# Nanobody designs against a Planctomycetia carboxypeptidase regulatory-like domain

The target was a carboxypeptidase regulatory-like domain-containing protein from Planctomycetia, possibly a single domain of it.

Target sequence: MTHLRTLAAGLALAAAGCGSGPVPVSGTVTRNGDPLPAGYVTFEPDPAAGTTGPGATAPVQNGAFALPPDHAVAPGKYLVRIGPPMLGSGSDKALAATAFKPWETTAEVPPGGGTLAFDVPAKP

Starting nanobody (VHH, 115 residues): QVQLQESGGGLVQAGGSLRLSCAASGSISSFYIYTWYRQAPGKQREWVATMGKHGRTGYASSVEGRFTLSRDNAKNTVYLQMNSLKPEDTAVYYCNLARSQEQYWGQGTQVTVSS

Folding the sequences together gives this model.
Amino acid sequence: MTHLRTLAAGLALAAAGCGSGPVPVSGTVTRNGDPLPAGYVTFEPDPAAGTTGPGATAPVQNGAFALPPDHAVAPGKYLVRIGPPMLGSGSDKALAATAFKPWETTAEVPPGGGTLAFDVPAKP
Amino acid sequence: QVQLQESGGGLVQAGGSLRLSCAASGSISSFYIYTWYRQAPGKQREWVATMGKHGRTGYASSVEGRFTLSRDNAKNTVYLQMNSLKPEDTAVYYCNLARSQEQYWGQGTQVTVSS
Repeated sequence: MTHLRTLAAGLALAAAGCGSGPVPVSGTVTRNGDPLPAGYVTFEPDPAAGTTGPGATAPVQNGAFALPPDHAVAPGKYLVRIGPPMLGSGSDKALAATAFKPWETTAEVPPGGGTLAFDVPAKP
Repeated sequence: QVQLQESGGGLVQAGGSLRLSCAASGSISSFYIYTWYRQAPGKQREWVATMGKHGRTGYASSVEGRFTLSRDNAKNTVYLQMNSLKPEDTAVYYCNLARSQEQYWGQGTQVTVSS
């Protein structure tokens, strides 16, 4: 990631929301190296990092996700949770066979948005 | 540091085929995810297809059945075979490989499908 900094603190107009407003986020999810067929990903602002604003959730389908445009998030650090599909959406038996405990990590959403890649660890 | 270069794009008539290649400057066997994205003018980047470490694939519904993602570790190359092309497939196609906390991108190759 290229790090470009502006010293113009007195020129807060340059940061007039262009790099701080909601931005597109999308990406891929694998589990133990295979595309996750179905699941969810959530982004919650990391309070320890001072990230504010709403969180968002998107489904994972065929190893991919995209936050909906009306649920975009601001740049900043996020607590990310990835889990299997909720029971009751499709075959309960097939969903139970693919269940795993939701996994948590952190991610940075850069100014302008980004494409992220997550690999959920295999259980022991 | 791995560098990626896409090739194989061009102008093709609707219904035609193209095979895109993504050549890496080093071994690709250490990656766990191999992805193609595309971006049409004025639109956001769109996911096309993903392959995991073990070769299982997933495709966007708009391309499923027409596009096939594959790779050749010996040649350090990822491929996208695109059949039955439609004008809406017109875009710059990007290769993306990821491992651990790192992602690598190519510069893109233009695909133009005329009606």

The site covered strand residues, including target Thr28, Thr30, Asp34, Pro35 and Thr115 to Asp119, and loop residues such as Gly33 and Asn62. Numbering ran sequentially along each chain, without an antibody scheme.

All structures and outcomes here were computed predictions, unverified by experiment. Each design was built on and compared with the best so far, the baseline, and its changes were kept only if it outperformed that baseline.

## T35Y/M51L

Binder Thr35 (CDR1) grazed target Thr28, and Met51 (CDR2) grazed target Pro35. The predicted effect was strongly negative. Tyr35 packed against Thr28 and Leu51 had no steady contact, while the pose shifted and lost contacts with target Thr115 and Asp119. The larger ring may have levered the binder away from that strand.

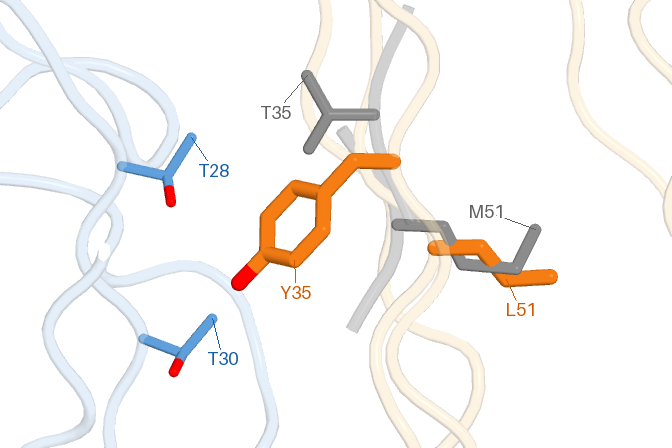
T35Y/M51L near target Thr28 and Thr30, with old side chains gray, new ones orange and target residues blue. Dashes in these pictures mark polar contacts in a single prediction; some don't hold up in repeat predictions, and the text doesn't count them.

## T35G/G52T

Binder Thr35 lay lightly against target Thr28, and Gly52 (CDR2) against target Gly33 and Pro35. The design underperformed badly in silico. No reliable pose emerged, perhaps because threonine crowded position 52 or glycine loosened CDR1.

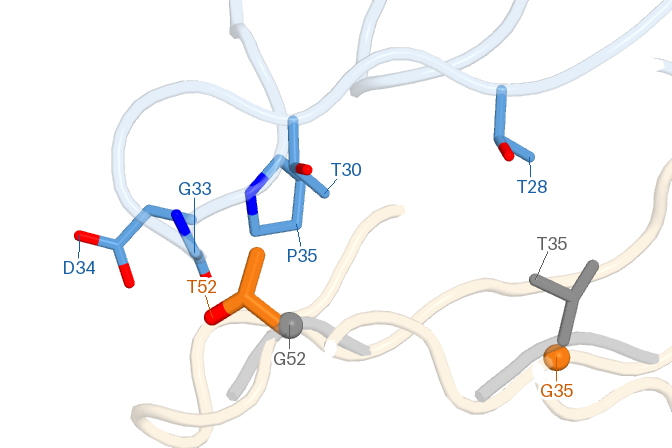
T35G/G52T overlaid on the baseline pose, near target Thr28, Thr30 and Gly33 to Pro35.

## H54R/T57A

In CDR2, binder His54 packed against and hydrogen-bonded to target Asp34, while Thr57 brushed target Pro35. The pair gave a predicted gain and became the baseline. Arg54 packed on target Gly33 and formed a backbone-to-backbone hydrogen bond with it, and Ala57 still brushed Pro35. Binder Ile33 gained target Phe118, while Lys53 stopped packing on Gly33. Better backbone pairing may have helped, though neither change was tested alone.

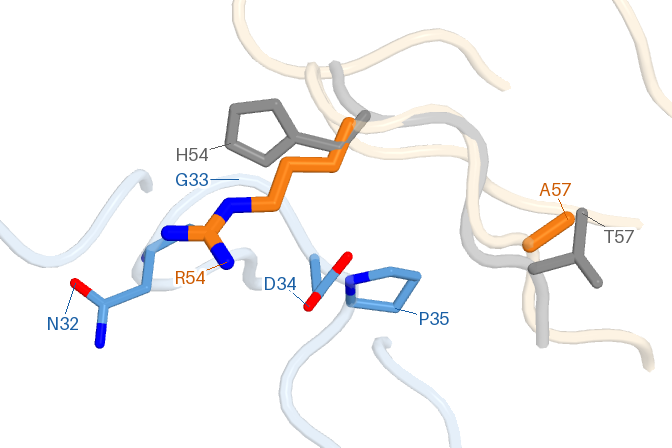
H54R/T57A beside target Asn32, Gly33, Asp34 and Pro35.

## T35F/Y59F

Binder Thr35 made slight contact with target Thr28, as did Tyr59 (CDR2) with target Asn62. A predicted loss followed. Phe35 packed on target Thr28 and Thr30, and the Phe59 backbone hydrogen-bonded to Asn62, but CDR1 lost packing against target Ala117, Phe118 and Asp119. As with tyrosine, a ring at 35 seemed to gain local contact at that strand's expense.

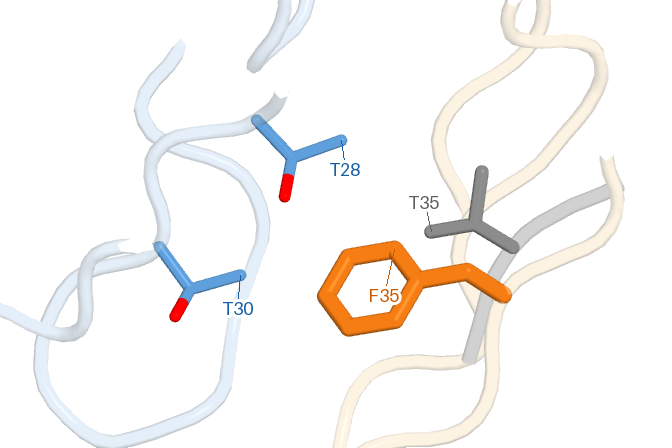
T35F beside target Thr28 and Thr30.

## G52K/Q103N

Binder Gly52 skimmed target Thr30, Gly33, Asp34 and Pro35. Gln103 (CDR3) hydrogen-bonded to the backbone of target Thr115 and packed on Leu116 and Ala117. The changes were predicted to weaken binding greatly. The complex had no dependable pose; lysine probably lacked room at 52, and asparagine may have fallen short of the strand.

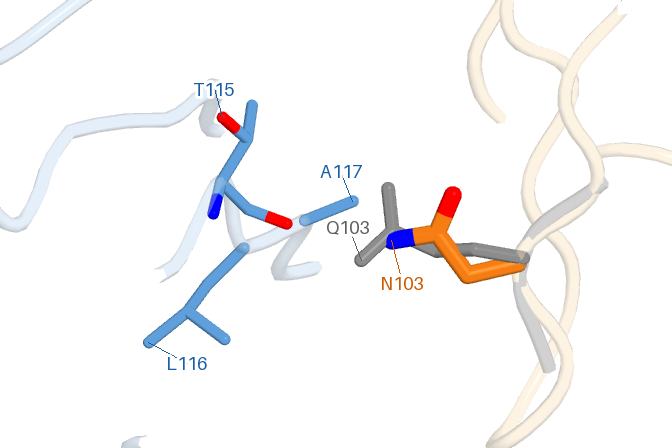
Q103N overlaid on the baseline pose, near target Thr115, Leu116 and Ala117.

## R54H/Q103L

Binder Arg54 paired with the backbone of target Gly33, and Gln103 with that of target Thr115. The predicted effect was negative. His54 kept the Gly33 bond and added one to the backbone of target Asn32. Leu103 packed on target Thr115 and Ala117, but its nonpolar side chain could not hydrogen-bond, a plausible cost. Binder Ile33 also lost target Phe118.

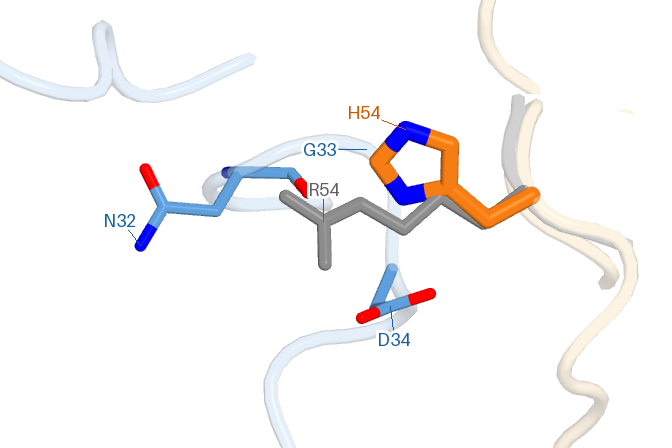
R54H beside target Asn32, Gly33 and Asp34.

## R56H/Q103V

Binder Arg56 (CDR2) rested on target Asp34, while Gln103 held target Thr115 to Ala117. This design underperformed in silico. His56 packed on and hydrogen-bonded to Asp34, but Val103 only grazed Ala117, and binder Ile33 lost target Phe118. Valine probably lacked the reach and polarity this strand favored.

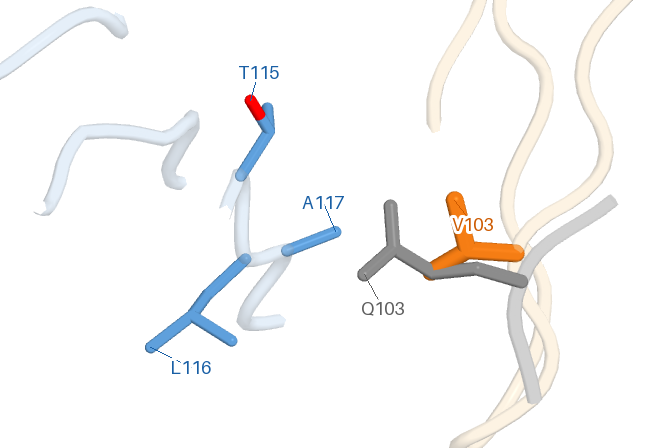
Q103V beside target Thr115, Leu116 and Ala117.

## R56K/Q103N

The changes replaced binder Arg56, against target Asp34, and Gln103, bonded to target Thr115. The result was a predicted loss. Lys56 stayed on Asp34, whereas Asn103 merely brushed target Thr115 and Ala117. Binder Ile33 traded target Phe118 for Thr28. Asparagine retained the amide but was one carbon shorter, apparently too short for the backbone bond.

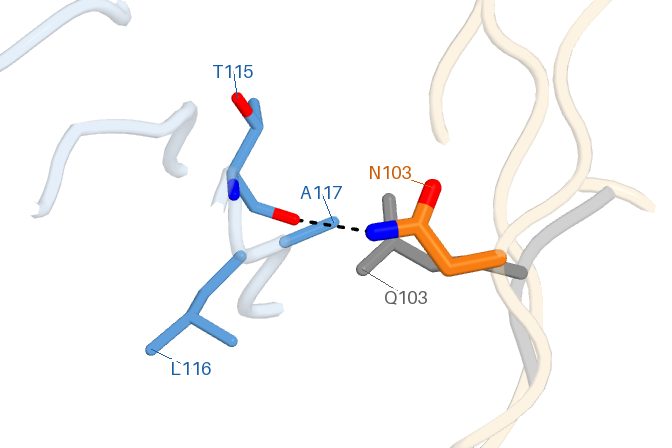
Q103N beside target Thr115, Leu116 and Ala117.

## G52F/Y59D

Binder Gly52 sat close to target Thr30 and Gly33 to Pro35, and Tyr59 grazed target Asn62. The predicted loss was large. No convincing pose was found. A phenyl ring probably could not fit at 52, although the new charge at 59 may also have mattered.

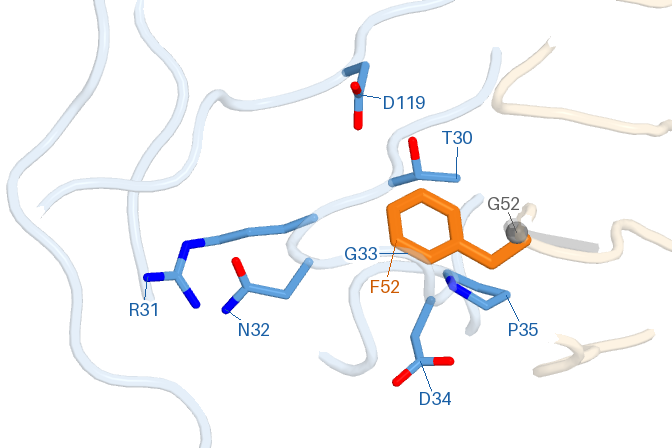
G52F overlaid on the baseline pose, near target Thr30 to Pro35 and Asp119.

## K53T/R54N

Binder Lys53 and Arg54 both formed backbone hydrogen bonds with target Gly33. The predicted effect was neutral, so the baseline stayed. Both bonds survived, Asn54 added hydrogen bonds to target Asp34 and the Asn32 backbone, and the binder Tyr59 backbone bonded to target Asn62. Backbone pairing can persist across different side chains, which may explain why both positive charges were dispensable here.

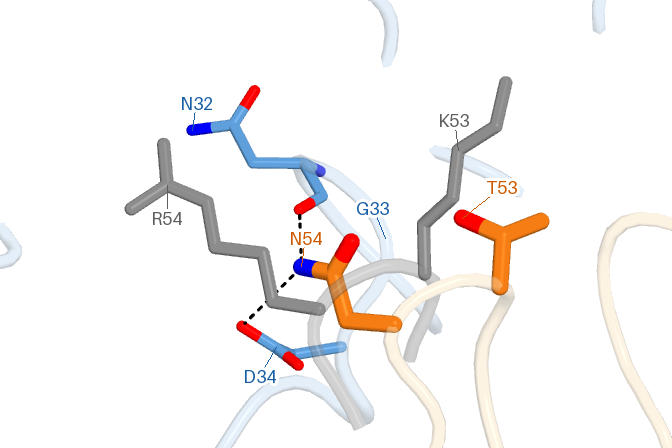
K53T/R54N beside target Asn32, Gly33 and Asp34.

## T50S/G58D

In CDR2, binder Thr50 packed on target Thr28, and Gly58 lightly touched target Pro35 and Asn62. Binding was predicted to weaken sharply. With no reliable pose, the cause stayed uncertain: serine removed a packing methyl group, and aspartate may have brought negative charge too near target Asp34.

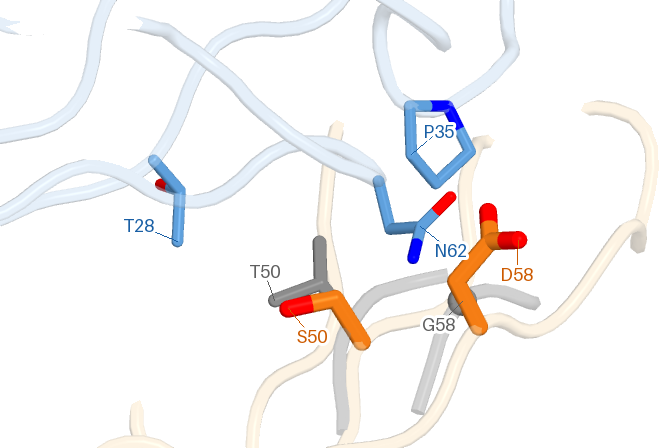
T50S/G58D near target Thr28, Pro35 and Asn62.

## G55A/G58R

Binder Gly55 (CDR2) brushed target Gly33, and Gly58 brushed target Pro35 and Asn62. The design matched the baseline in silico and was not kept. Ala55 still brushed Gly33, while Arg58 packed on target Pro35, Pro37 and Asn62 and hydrogen-bonded to Asn62. Binder Arg56 lost its packing on target Asp34, possibly cancelling the benefit.

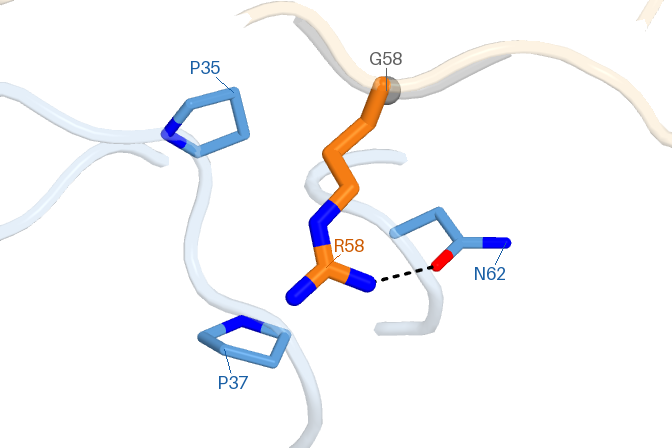
G58R beside target Pro35, Pro37 and Asn62.

## Y32S/S100G

Binder Tyr32 (CDR1) packed on target Asp119, while Ser100 (CDR3) had no steady contact. The design outperformed the baseline in silico and replaced it. Ser32 still packed on Asp119, and Gly100 just reached target Ala117. These contacts did little to explain the gain, though smaller residues may have let the loops settle more comfortably.

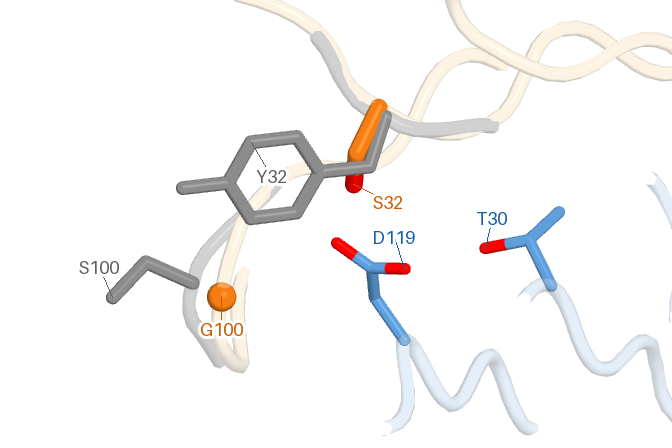
Y32S/S100G near target Thr30 and Asp119.

## G55V/G58V

Binder Gly55 lay just against target Gly33, and Gly58 against target Pro35 and Asn62. The predicted effect was heavily negative, and no trustworthy pose remained. Since alanine and arginine had been tolerated at these positions, valine's branching near the backbone may have strained CDR2.

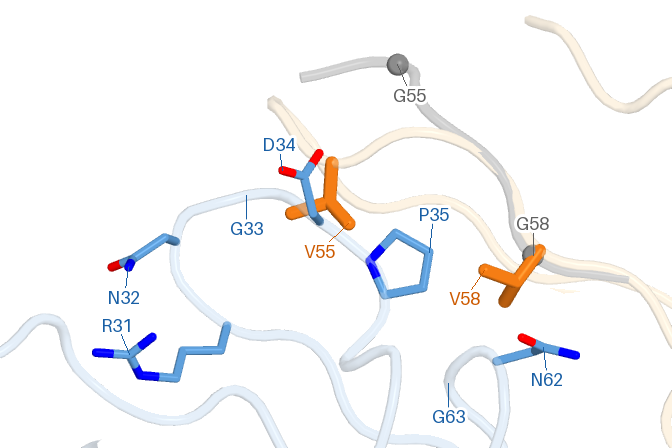
G55V/G58V overlaid on the baseline pose, near target Arg31 to Pro35, Asn62 and Gly63.

## G52A/Q103G

Binder Gly52 skimmed target Thr30 and Gly33 to Pro35, while Gln103 bonded to target Thr115 and packed on Ala117. A large predicted loss resulted. The binder adopted a different pose, with Ala52 grazing target Thr42, Glu44 and Thr57, and Gly103 making no steady contact. Even a methyl group may have crowded position 52, but removing the glutamine confounded that reading.

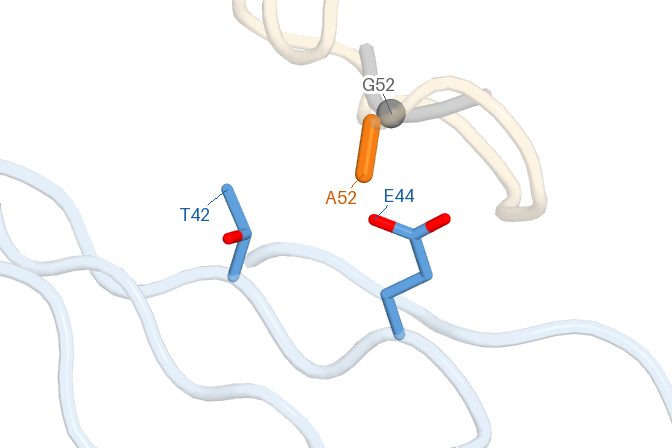
G52A near target Thr42 and Glu44, with the baseline binder overlaid on the variant's pose.

## A57F/G58Y

Binder Ala57 grazed target Pro35, and Gly58 grazed both Pro35 and target Asn62. The pair underperformed severely in silico. Tyr58 packed on target Pro35, Pro37 and Asn62, but Phe57 found no steady partner. The pose shifted and CDR1 lost packing on target Ala117 to Asp119, suggesting that the added bulk tilted the binder.

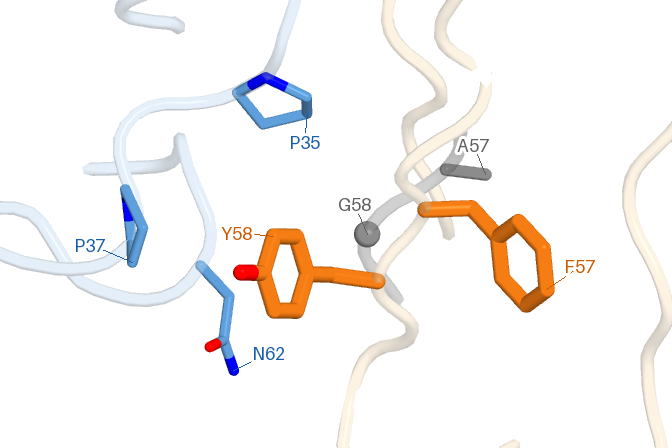
A57F/G58Y beside target Pro35, Pro37 and Asn62.

## K53Y/A57F

Binder Lys53 paired with the backbone of target Gly33, and Ala57 touched target Pro35 lightly. These changes were predicted to weaken binding substantially. No dependable pose offered an explanation, though either ring might have distorted CDR2.

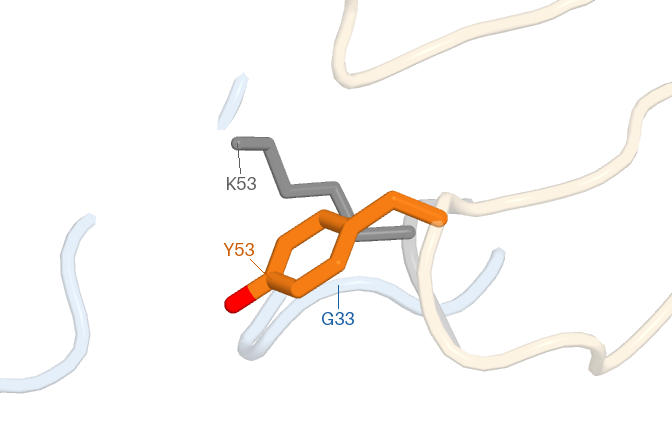
K53Y beside target Gly33.

## A57R/Q103F

Binder Ala57 brushed target Pro35, while Gln103 bonded to target Thr115 and packed on Ala117. The predicted loss was steep, with no credible pose. Phenylalanine could not supply the glutamine's hydrogen bond, and arginine may have been too large at 57.

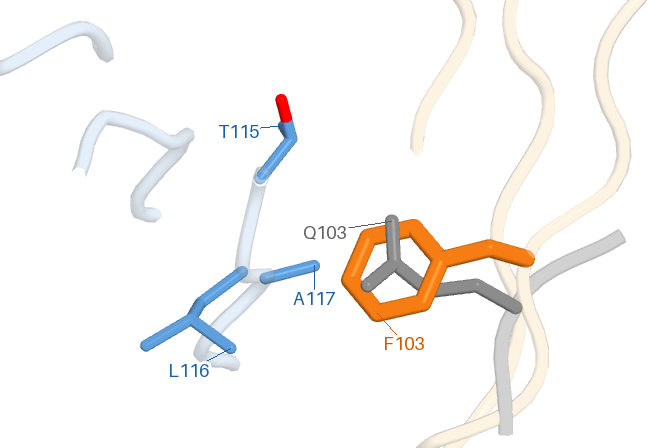
Q103F beside target Thr115, Leu116 and Ala117.

## What the predictions favored

The best design carried Y32S/H54R/T57A/S100G. It far outperformed the start in silico, with a confidently modelled interface.

Final sequence: QVQLQESGGGLVQAGGSLRLSCAASGSISSFSIYTWYRQAPGKQREWVATMGKRGRAGYASSVEGRFTLSRDNAKNTVYLQMNSLKPEDTAVYYCNLARGQEQYWGQGTQVTVSS

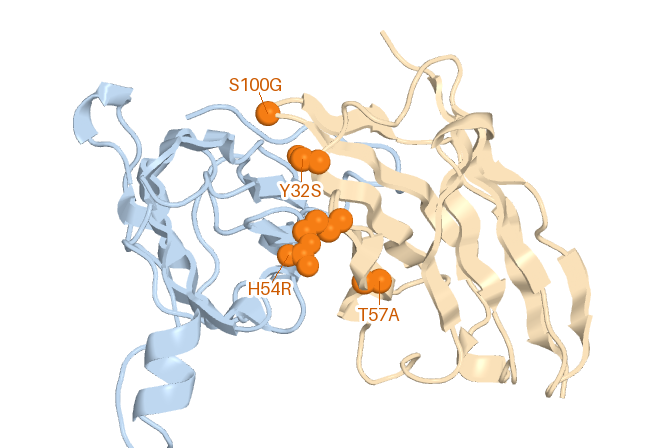
The final complex, with the target pale blue, the binder pale orange and side chains differing from the start as orange spheres.

The predictions favored holding two regions together. In the first, binder positions 53 and 54 paired their backbones with target Gly33, while Arg54 and Arg56 formed salt bridges with target Asp34. Threonine at 53 with asparagine at 54 served about equally well. Nearby, binder Thr50 packed on target Thr28, and Trp47 on target Asn62 and Ala64.

In the second, binder Gln103 bonded to the backbone of target Thr115, with Tyr37 and Trp105 packed on that residue. Hydrophobic Ile33 covered target Thr30 and Ala117 to Asp119, and Ser32 also met Asp119. The predictions favored a long, polar side chain at 103 and small residues at 32, 57 and 100.

Every design replacing binder Gly52 or Gln103 underperformed, as did those with rings at 35, bulk at 57, valines at 55 and 58, or T50S/G58D. Because changes came in pairs, each attribution remained an inference. Overall, this target appeared to want a compact CDR2, with glycine at 52, and no added bulk that pulled the binder off the target's Thr115 to Asp119 strand.